Target, an ABM domain-containing protein from the Terrabacteria group (possibly one domain of it): MYGTVAYLQTQPGAEANLLEQFRAKLPGLVTSYLFRMDAASNTYYAVVMFENKTAYVANANSPEQHTRYEAMRKLLTAEPEWHDGEVIHNMAYGL

Starting nanobody: EVQLVESGGGVVQPGGSLRLSCVASRITYEIIRMAWYRQTPGNQRDWLATIWLSGYKYYADSVKGRFTVSRDNAKNTVYLQMNSLRPEDTALYYCRDSNTGYWGQGTLVTVSS

Co-folded model of the target and the binder:
């Protein structure tokens, strides 16, 4: 699996609209999480994992992702901090 | 480790143009997102523009219409074309790999008569 851990800062009251940006099923998407952070208001970590790096890069290059990202940017107060990487260990129990 | 080297800074008169370059080396992965920032003394770095591997790009309102970001993926190079320069554009200009958070060392732009 390959993906990102992204740090997001939003305008006040944007949470519901932010959640809508994470509803889409994407080709090769395995799982995603959106964390509401305890320490600061309007602060989130998004975890987005694809089957492999090729699927992740294909999504990042797609017109559909640019449209989704443009909508998400309107909710943000700063550029996201992206932390892309390969998953080298995972364990999932039937959730 | 990725290394970023900015160049093309210098002294220019108001209304002038400069083209900055950012060359990335020691790359073991595709750099999906590259950004330009600038910094004046005593201030935080200000975001100016971001360009994605696909060529998708967007700008801060303060530079939209005057600055153009572009990239040459074969050379791992990102450019910032700066037109209609103003004294307030005087700053140290940085590129950043948005994936890893690496910064270049910066290139100085001075706009003065």

The site spans a helical stretch of the target from Lys53 to Arg73, a loop residue, Glu79, and a strand carrying Trp82, His83 and Asp84. Numbering runs sequentially along each chain, without an antibody scheme, and both chains have a Tyr56. All structures and binding effects here are computed, not measured. Each variant is built on the best design so far and compared with it.

## Positions 53, 54 and 58

Should L53G, S54W and Y58L go into affinity maturation? In CDR2, Leu53 grazes target Val57 and Asn61, while Ser54 rests on Asn61 and hydrogen-bonds to His66. Binder Tyr58 lies against target Tyr69, Arg73 and Glu79, hydrogen-bonding to Tyr69 and Glu79.

No; together they are predicted to undermine binding severely. No reliable binding pose emerges, so the cause is unclear, though losing Tyr58's ring and crowding position 54 are both plausible.

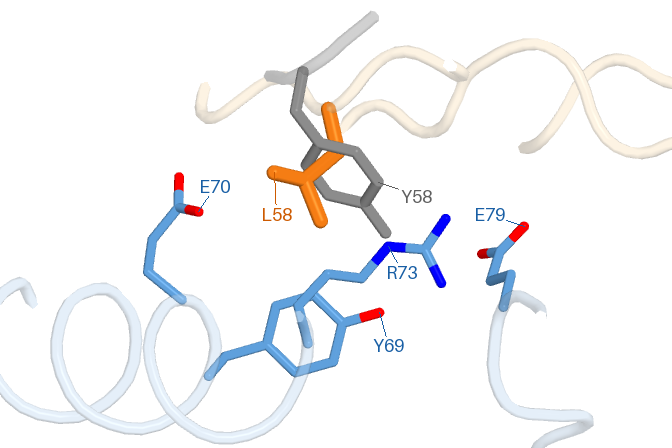
Y58L beside target Tyr69, Glu70, Arg73 and Glu79, with the old side chain gray, the new one orange and target residues blue. Only one of the repeated predictions is pictured each time, with dashes for its possible hydrogen bonds; a bond that most other predictions lack is treated as absent in the text.

## Position 98

Is the S98A variant a weaker or stronger partner? Ser98, in CDR3, only brushes target Trp82.

Apparently neither, by prediction. Alanine brushes the same residue, and binder Asn99 gains a hydrogen bond to target Asp84. The serine hydroxyl seems dispensable, and the starting design stays.

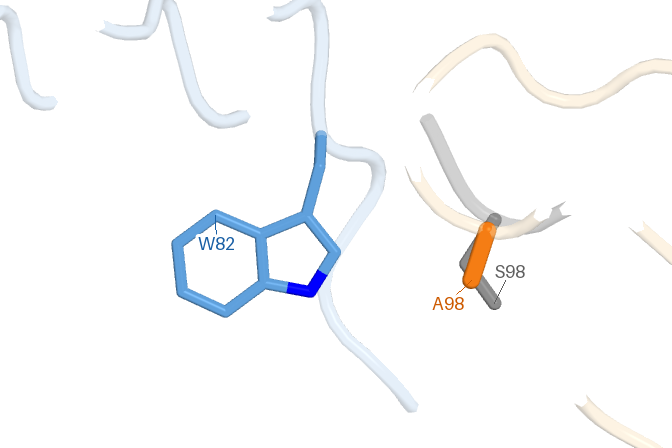
S98A beside target Trp82.

## Position 56

What does Y56G do to the interaction? The binder's Tyr56, in CDR2, lies against target His66 and Tyr69 and hydrogen-bonds to Glu70.

It loosens the modelled interaction. Glycine scarcely reaches His66, and binder Tyr58 trades its hydrogen bonds to target Tyr69 and Glu79 for one to His66. Removing the ring probably leaves part of the helix uncovered.

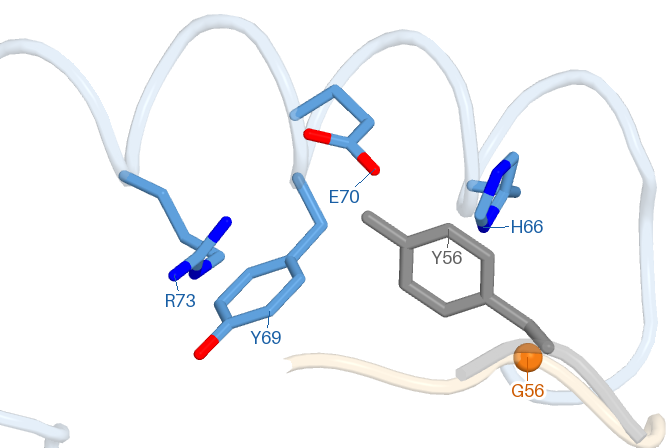
Y56G beside target His66, Tyr69, Glu70 and Arg73.

## Positions 29, 33 and 54

Do Y29E, R33Y and S54N reduce the binder's hold? In CDR1, Tyr29 grazes target Lys53, and Arg33 rests on Trp82 and forms a salt bridge with Asp84. Ser54 meets target Asn61 and His66.

Yes, the predicted hold is reduced. Glu29 gains a salt bridge to target Lys53 and Asn54 bonds to Asn61's backbone, but Tyr33 keeps only the Trp82 contact. The new charge pair may not repay the lost one, though the substitutions cannot be separated.

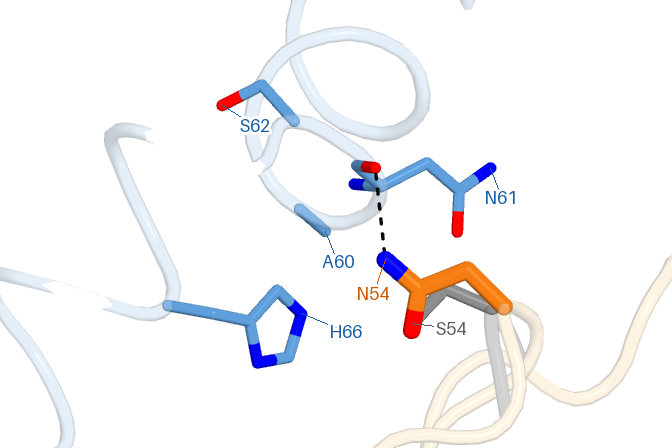
S54N beside target Ala60, Asn61, Ser62 and His66.

## Positions 32, 33 and 54

Are I32L, R33S and S54R worth carrying forward? Ile32, in CDR1, sits against target Tyr56, Arg33 engages Trp82 and Asp84, and Ser54 meets Asn61 and His66.

No; predicted binding falls sharply, and the pose shifts. Leu32 keeps its contact, but Ser33 loses the salt bridge and most of its contact with target Trp82, and Arg54 lacks the His66 bond. Those losses may together unsettle the binder.

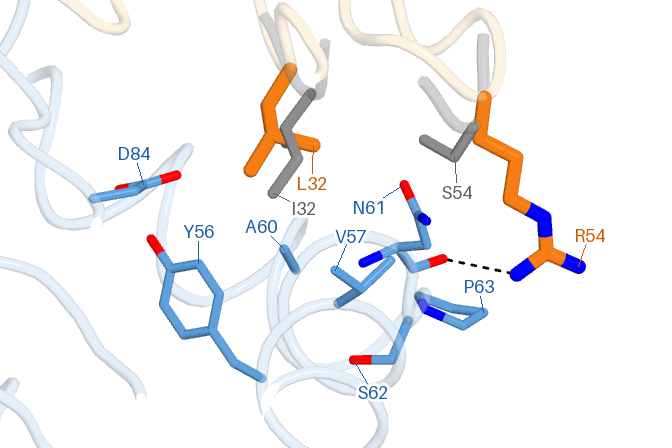
I32L and S54R near target Tyr56, Ala60, Asn61 and Asp84.

## Positions 33, 53 and 58

Do R33L, L53P and Y58R make a weaker or stronger partner? Arg33 holds target Trp82 and Asp84, Leu53 skims Val57 and Asn61, and Tyr58 covers Tyr69, Arg73 and Glu79.

Much weaker, the prediction suggests, with no dependable pose to inspect. Leucine cannot form a salt bridge, proline restricts the backbone, and Arg58 could repel target Arg73; any of these might contribute.

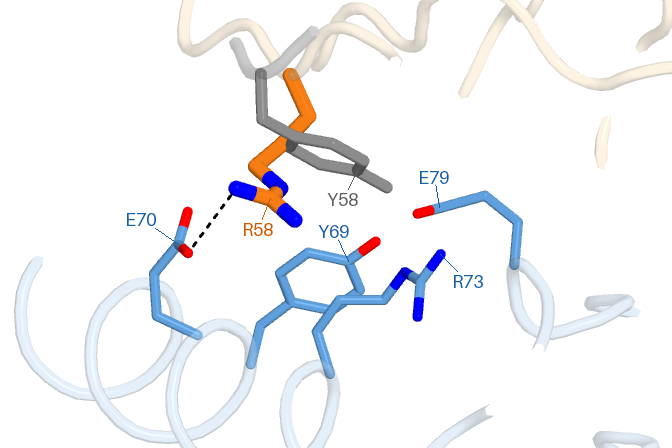
Y58R beside target Tyr69, Glu70, Arg73 and Glu79.

## Asn99 and serine

How does N99S affect the interaction? Asn99, in CDR3, rests against target Asp84 and hydrogen-bonds to its backbone.

It tightens the computed interaction, and this becomes the best design so far. Ser99 makes a backbone-to-backbone hydrogen bond with Asp84, plus a side-chain one, and binder Arg33 gains a bond to target Tyr56. The shorter side chain probably lets the loop settle against the strand.

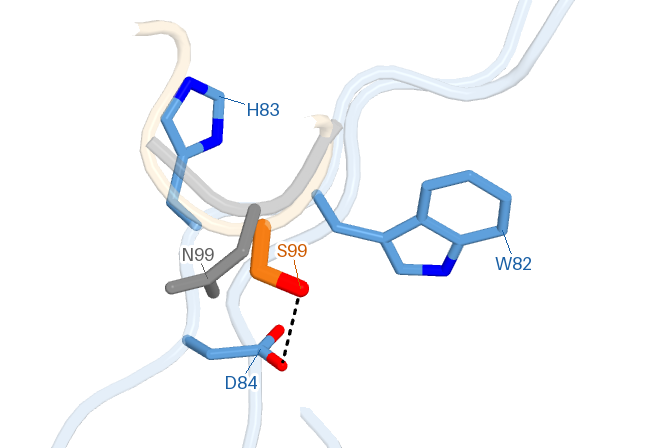
N99S beside target Trp82, His83 and Asp84.

## Position 58

Does Y58F weaken the hold? In the design carrying Ser99, binder Tyr58 hydrogen-bonds to target His66 and lies against Tyr69, Glu70 and Arg73.

Yes, the hold is predicted to weaken. Phenylalanine stays against Tyr69 and Arg73 but loses the His66 bond and the Glu70 contact. Only the hydroxyl is removed, so it likely helps position the ring along the helix.

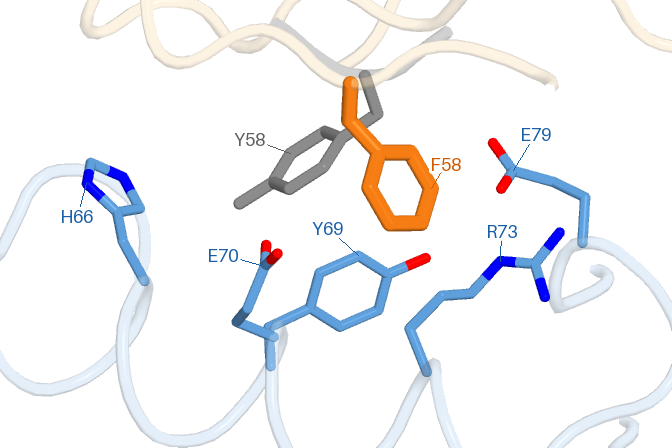
Y58F beside target His66, Tyr69, Glu70, Arg73 and Glu79.

## Position 54

Should S54G go into affinity maturation? Binder Ser54 now touches target Asn61 and hydrogen-bonds to it through its own backbone.

Yes; it boosts predicted binding and joins Ser99 in the best design so far. Glycine keeps the backbone bond, and binder Tyr56 gains contact with target Asn61. Less bulk may let CDR2 fit more closely.

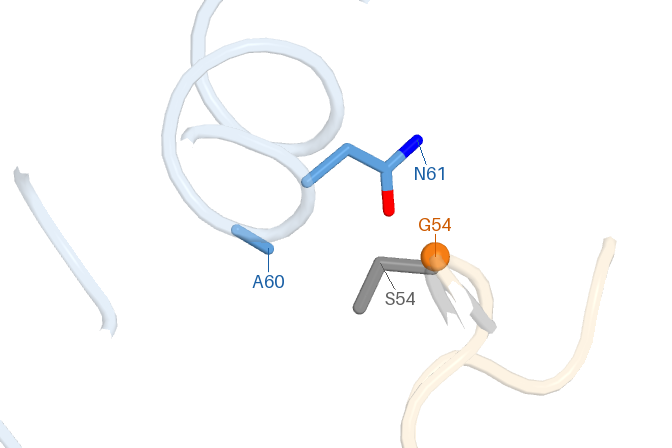
S54G beside target Ala60 and Asn61.

## Positions 32, 54 and 58

Is a variant with I32P, G54A and Y58S weaker or stronger? Ile32 leans on target Tyr56, Gly54 bonds to Asn61, and Tyr58 spans His66, Tyr69, Glu70 and Arg73.

Weaker, it appears from the model. Ala54 keeps the backbone bond, but Pro32 leaves target Tyr56 and Ser58 retains only Tyr69. Binder Trp52 also loses target Ala60 and Trp82. The reduced packing is a likely cause, without singling out one substitution.

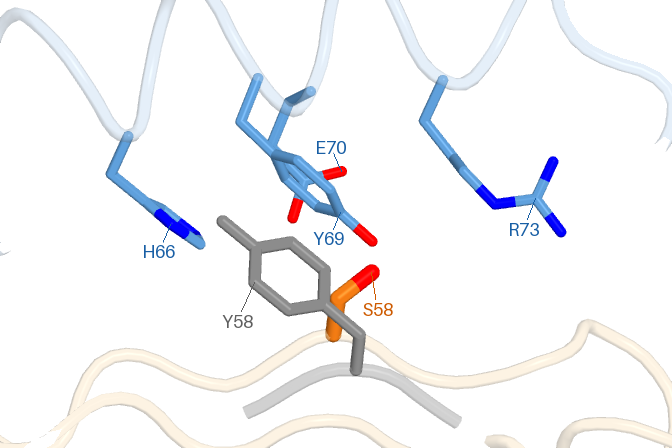
Y58S beside target His66, Tyr69, Glu70 and Arg73.

## Ser99 and threonine

What does S99T do to the interaction? Binder Ser99 sits against target Asp84, hydrogen-bonding through both backbone and side chain.

It greatly loosens the predicted interaction. Threonine still touches Asp84 but makes neither bond. Its extra methyl group, branching close to the backbone, probably spoils a tight fit against the strand.

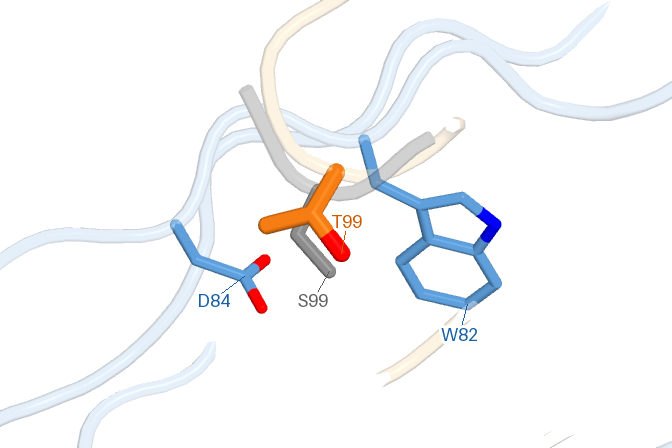
S99T beside target Trp82 and Asp84.

## Positions 32, 54 and 98

Do I32L, G54A and S98A reduce the hold? Ile32 contacts target Tyr56, Gly54 bonds to Asn61, and Ser98 grazes Trp82.

No, the computed hold becomes firmer, and all three enter the best design so far. Leu32 moves onto target Ala60, Ala54 rests on Asn61 without the backbone bond, and Ala98 still grazes Trp82. Binder Ser99 loses its side-chain bond to Asp84 but keeps the backbone one. Better nonpolar fit may be responsible, but the contacts don't clearly explain the gain or credit any one substitution.

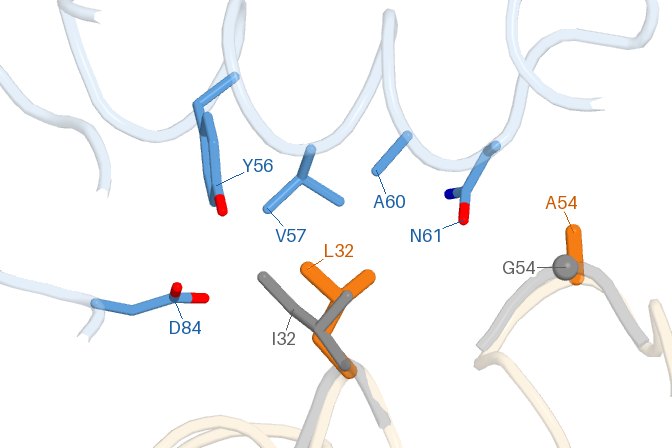
I32L and G54A near target Tyr56, Val57, Ala60 and Asn61.

## Position 100

Does T100W belong in the next round? Thr100, in CDR3, makes only glancing contact with target Trp82.

No; it lowers predicted binding. Tryptophan skims target Tyr2, Trp82 and Asp84 without settling against any. The contacts give no clear cause, though the ring may add bulk without a matching pocket.

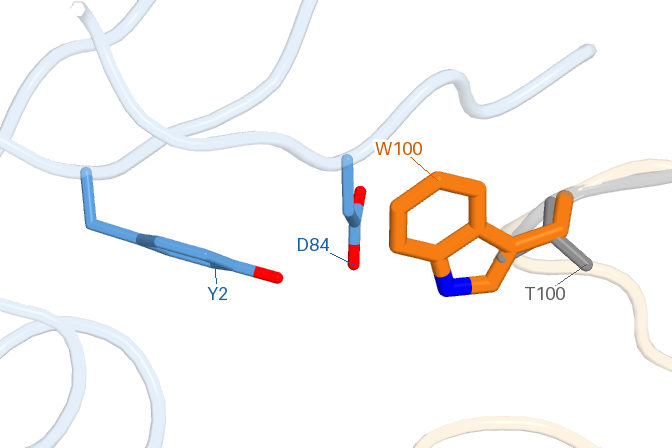
T100W beside target Tyr2 and Asp84.

## Positions 29, 53 and 99

Do Y29N, L53H and S99K give a weaker or stronger partner? Tyr29 brushes target Lys53, Leu53 brushes Val57 and Asn61, and Ser99 pairs its backbone with Asp84's.

Far weaker, by prediction. Asn29 has no stable contact, His53 just reaches target Asn61, and Lys99 leaves Asp84 to lie near target Lys53. The lost backbone bond and repulsion between the lysines are plausible contributors.

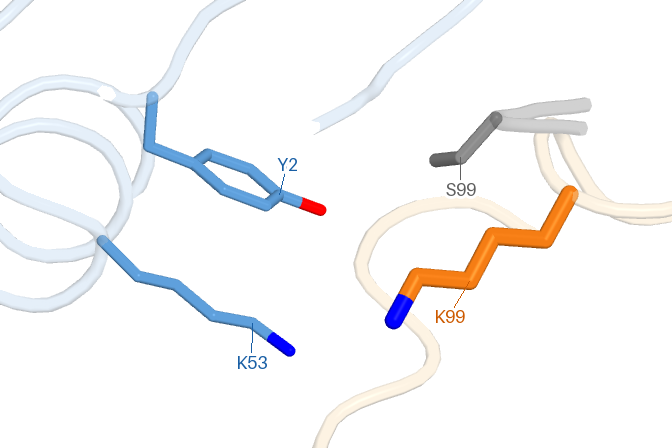
S99K near target Tyr2 and Lys53, with the old binder laid onto the new pose.

## Positions 33, 54 and 99

How do R33I, A54S and S99D affect the interaction? Arg33 engages target Tyr56, Trp82 and Asp84, Ala54 touches Asn61, and Ser99 bonds to Asp84's backbone.

They loosen it drastically in the prediction, leaving no trustworthy pose. The variant removes a positive partner for target Asp84 and adds a negative charge nearby, which may account for much of the loss.

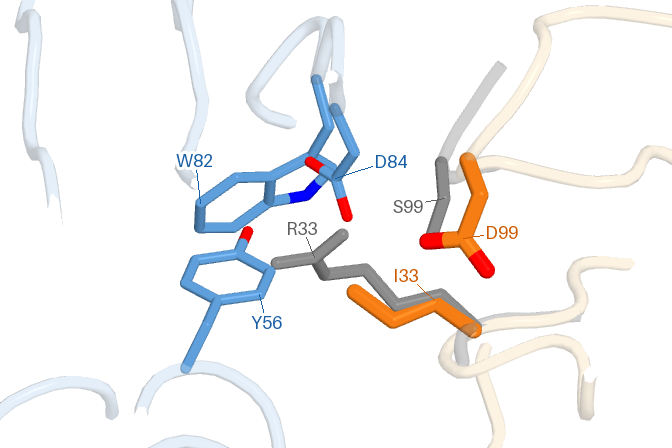
R33I and S99D near target Tyr56, Trp82 and Asp84, with the variant laid onto the earlier design's pose.

## Ser99 and tryptophan

Does S99W reduce the hold? Binder Ser99 lies against target Asp84, their backbones hydrogen-bonded.

Yes, the predicted hold is greatly reduced. Tryptophan touches Asp84 and hydrogen-bonds to target Tyr2, but the backbone pairing disappears. Its bulk probably keeps the loop from seating on the strand.

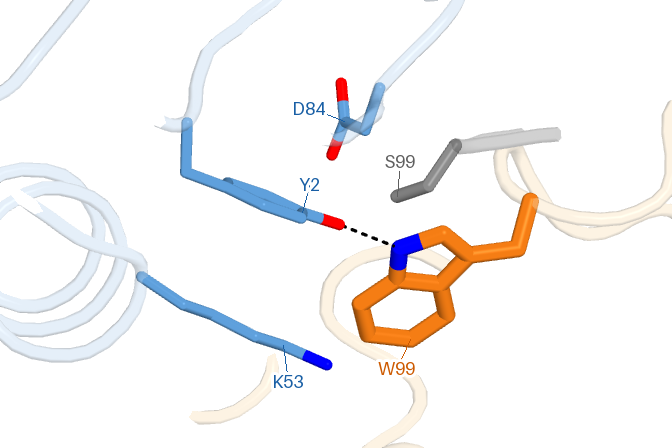
S99W near target Tyr2, Lys53 and Asp84, with the old binder laid onto the new pose.

## What the target wants

The best design overall carries I32L, S54A, S98A and N99S, and is predicted, with a confidently modelled interface, to bind far better than the start: EVQLVESGGGVVQPGGSLRLSCVASRITYEILRMAWYRQTPGNQRDWLATIWLAGYKYYADSVKGRFTVSRDNAKNTVYLQMNSLRPEDTALYYCRDASTGYWGQGTLVTVSS

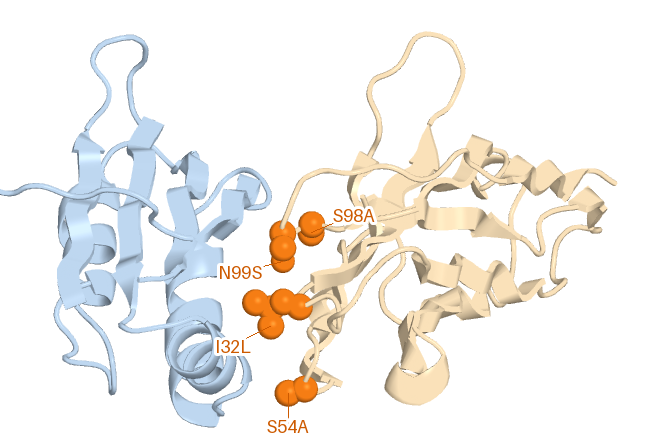
The final complex, with the target pale blue, the binder pale orange and side chains differing from the start as orange spheres.

At the target's strand, the predictions favor serine at binder position 99, its backbone paired with Asp84; asparagine does less well, and threonine and tryptophan far worse. They also favor keeping Arg33, which bridges to Asp84 and contacts target Tyr56 and Trp82, although it is only ever replaced alongside other substitutions.

Along the helices, they favor aromatic coverage: binder Tyr56 on His66, and Tyr58, hydroxyl included, across His66, Tyr69, Glu70 and Arg73. Binder Trp52, reaching from target Ala60 to Trp82, and framework Trp47, on Glu79, also carry the interface but are never varied. Small residues, glycine or alanine, suit position 54 beside target Asn61, and leucine at 32 fits against Ala60.

The predictions argue against stripping the CDR2 tyrosines, adding bulk at 99 or 100 and, less certainly, putting either charge at 99.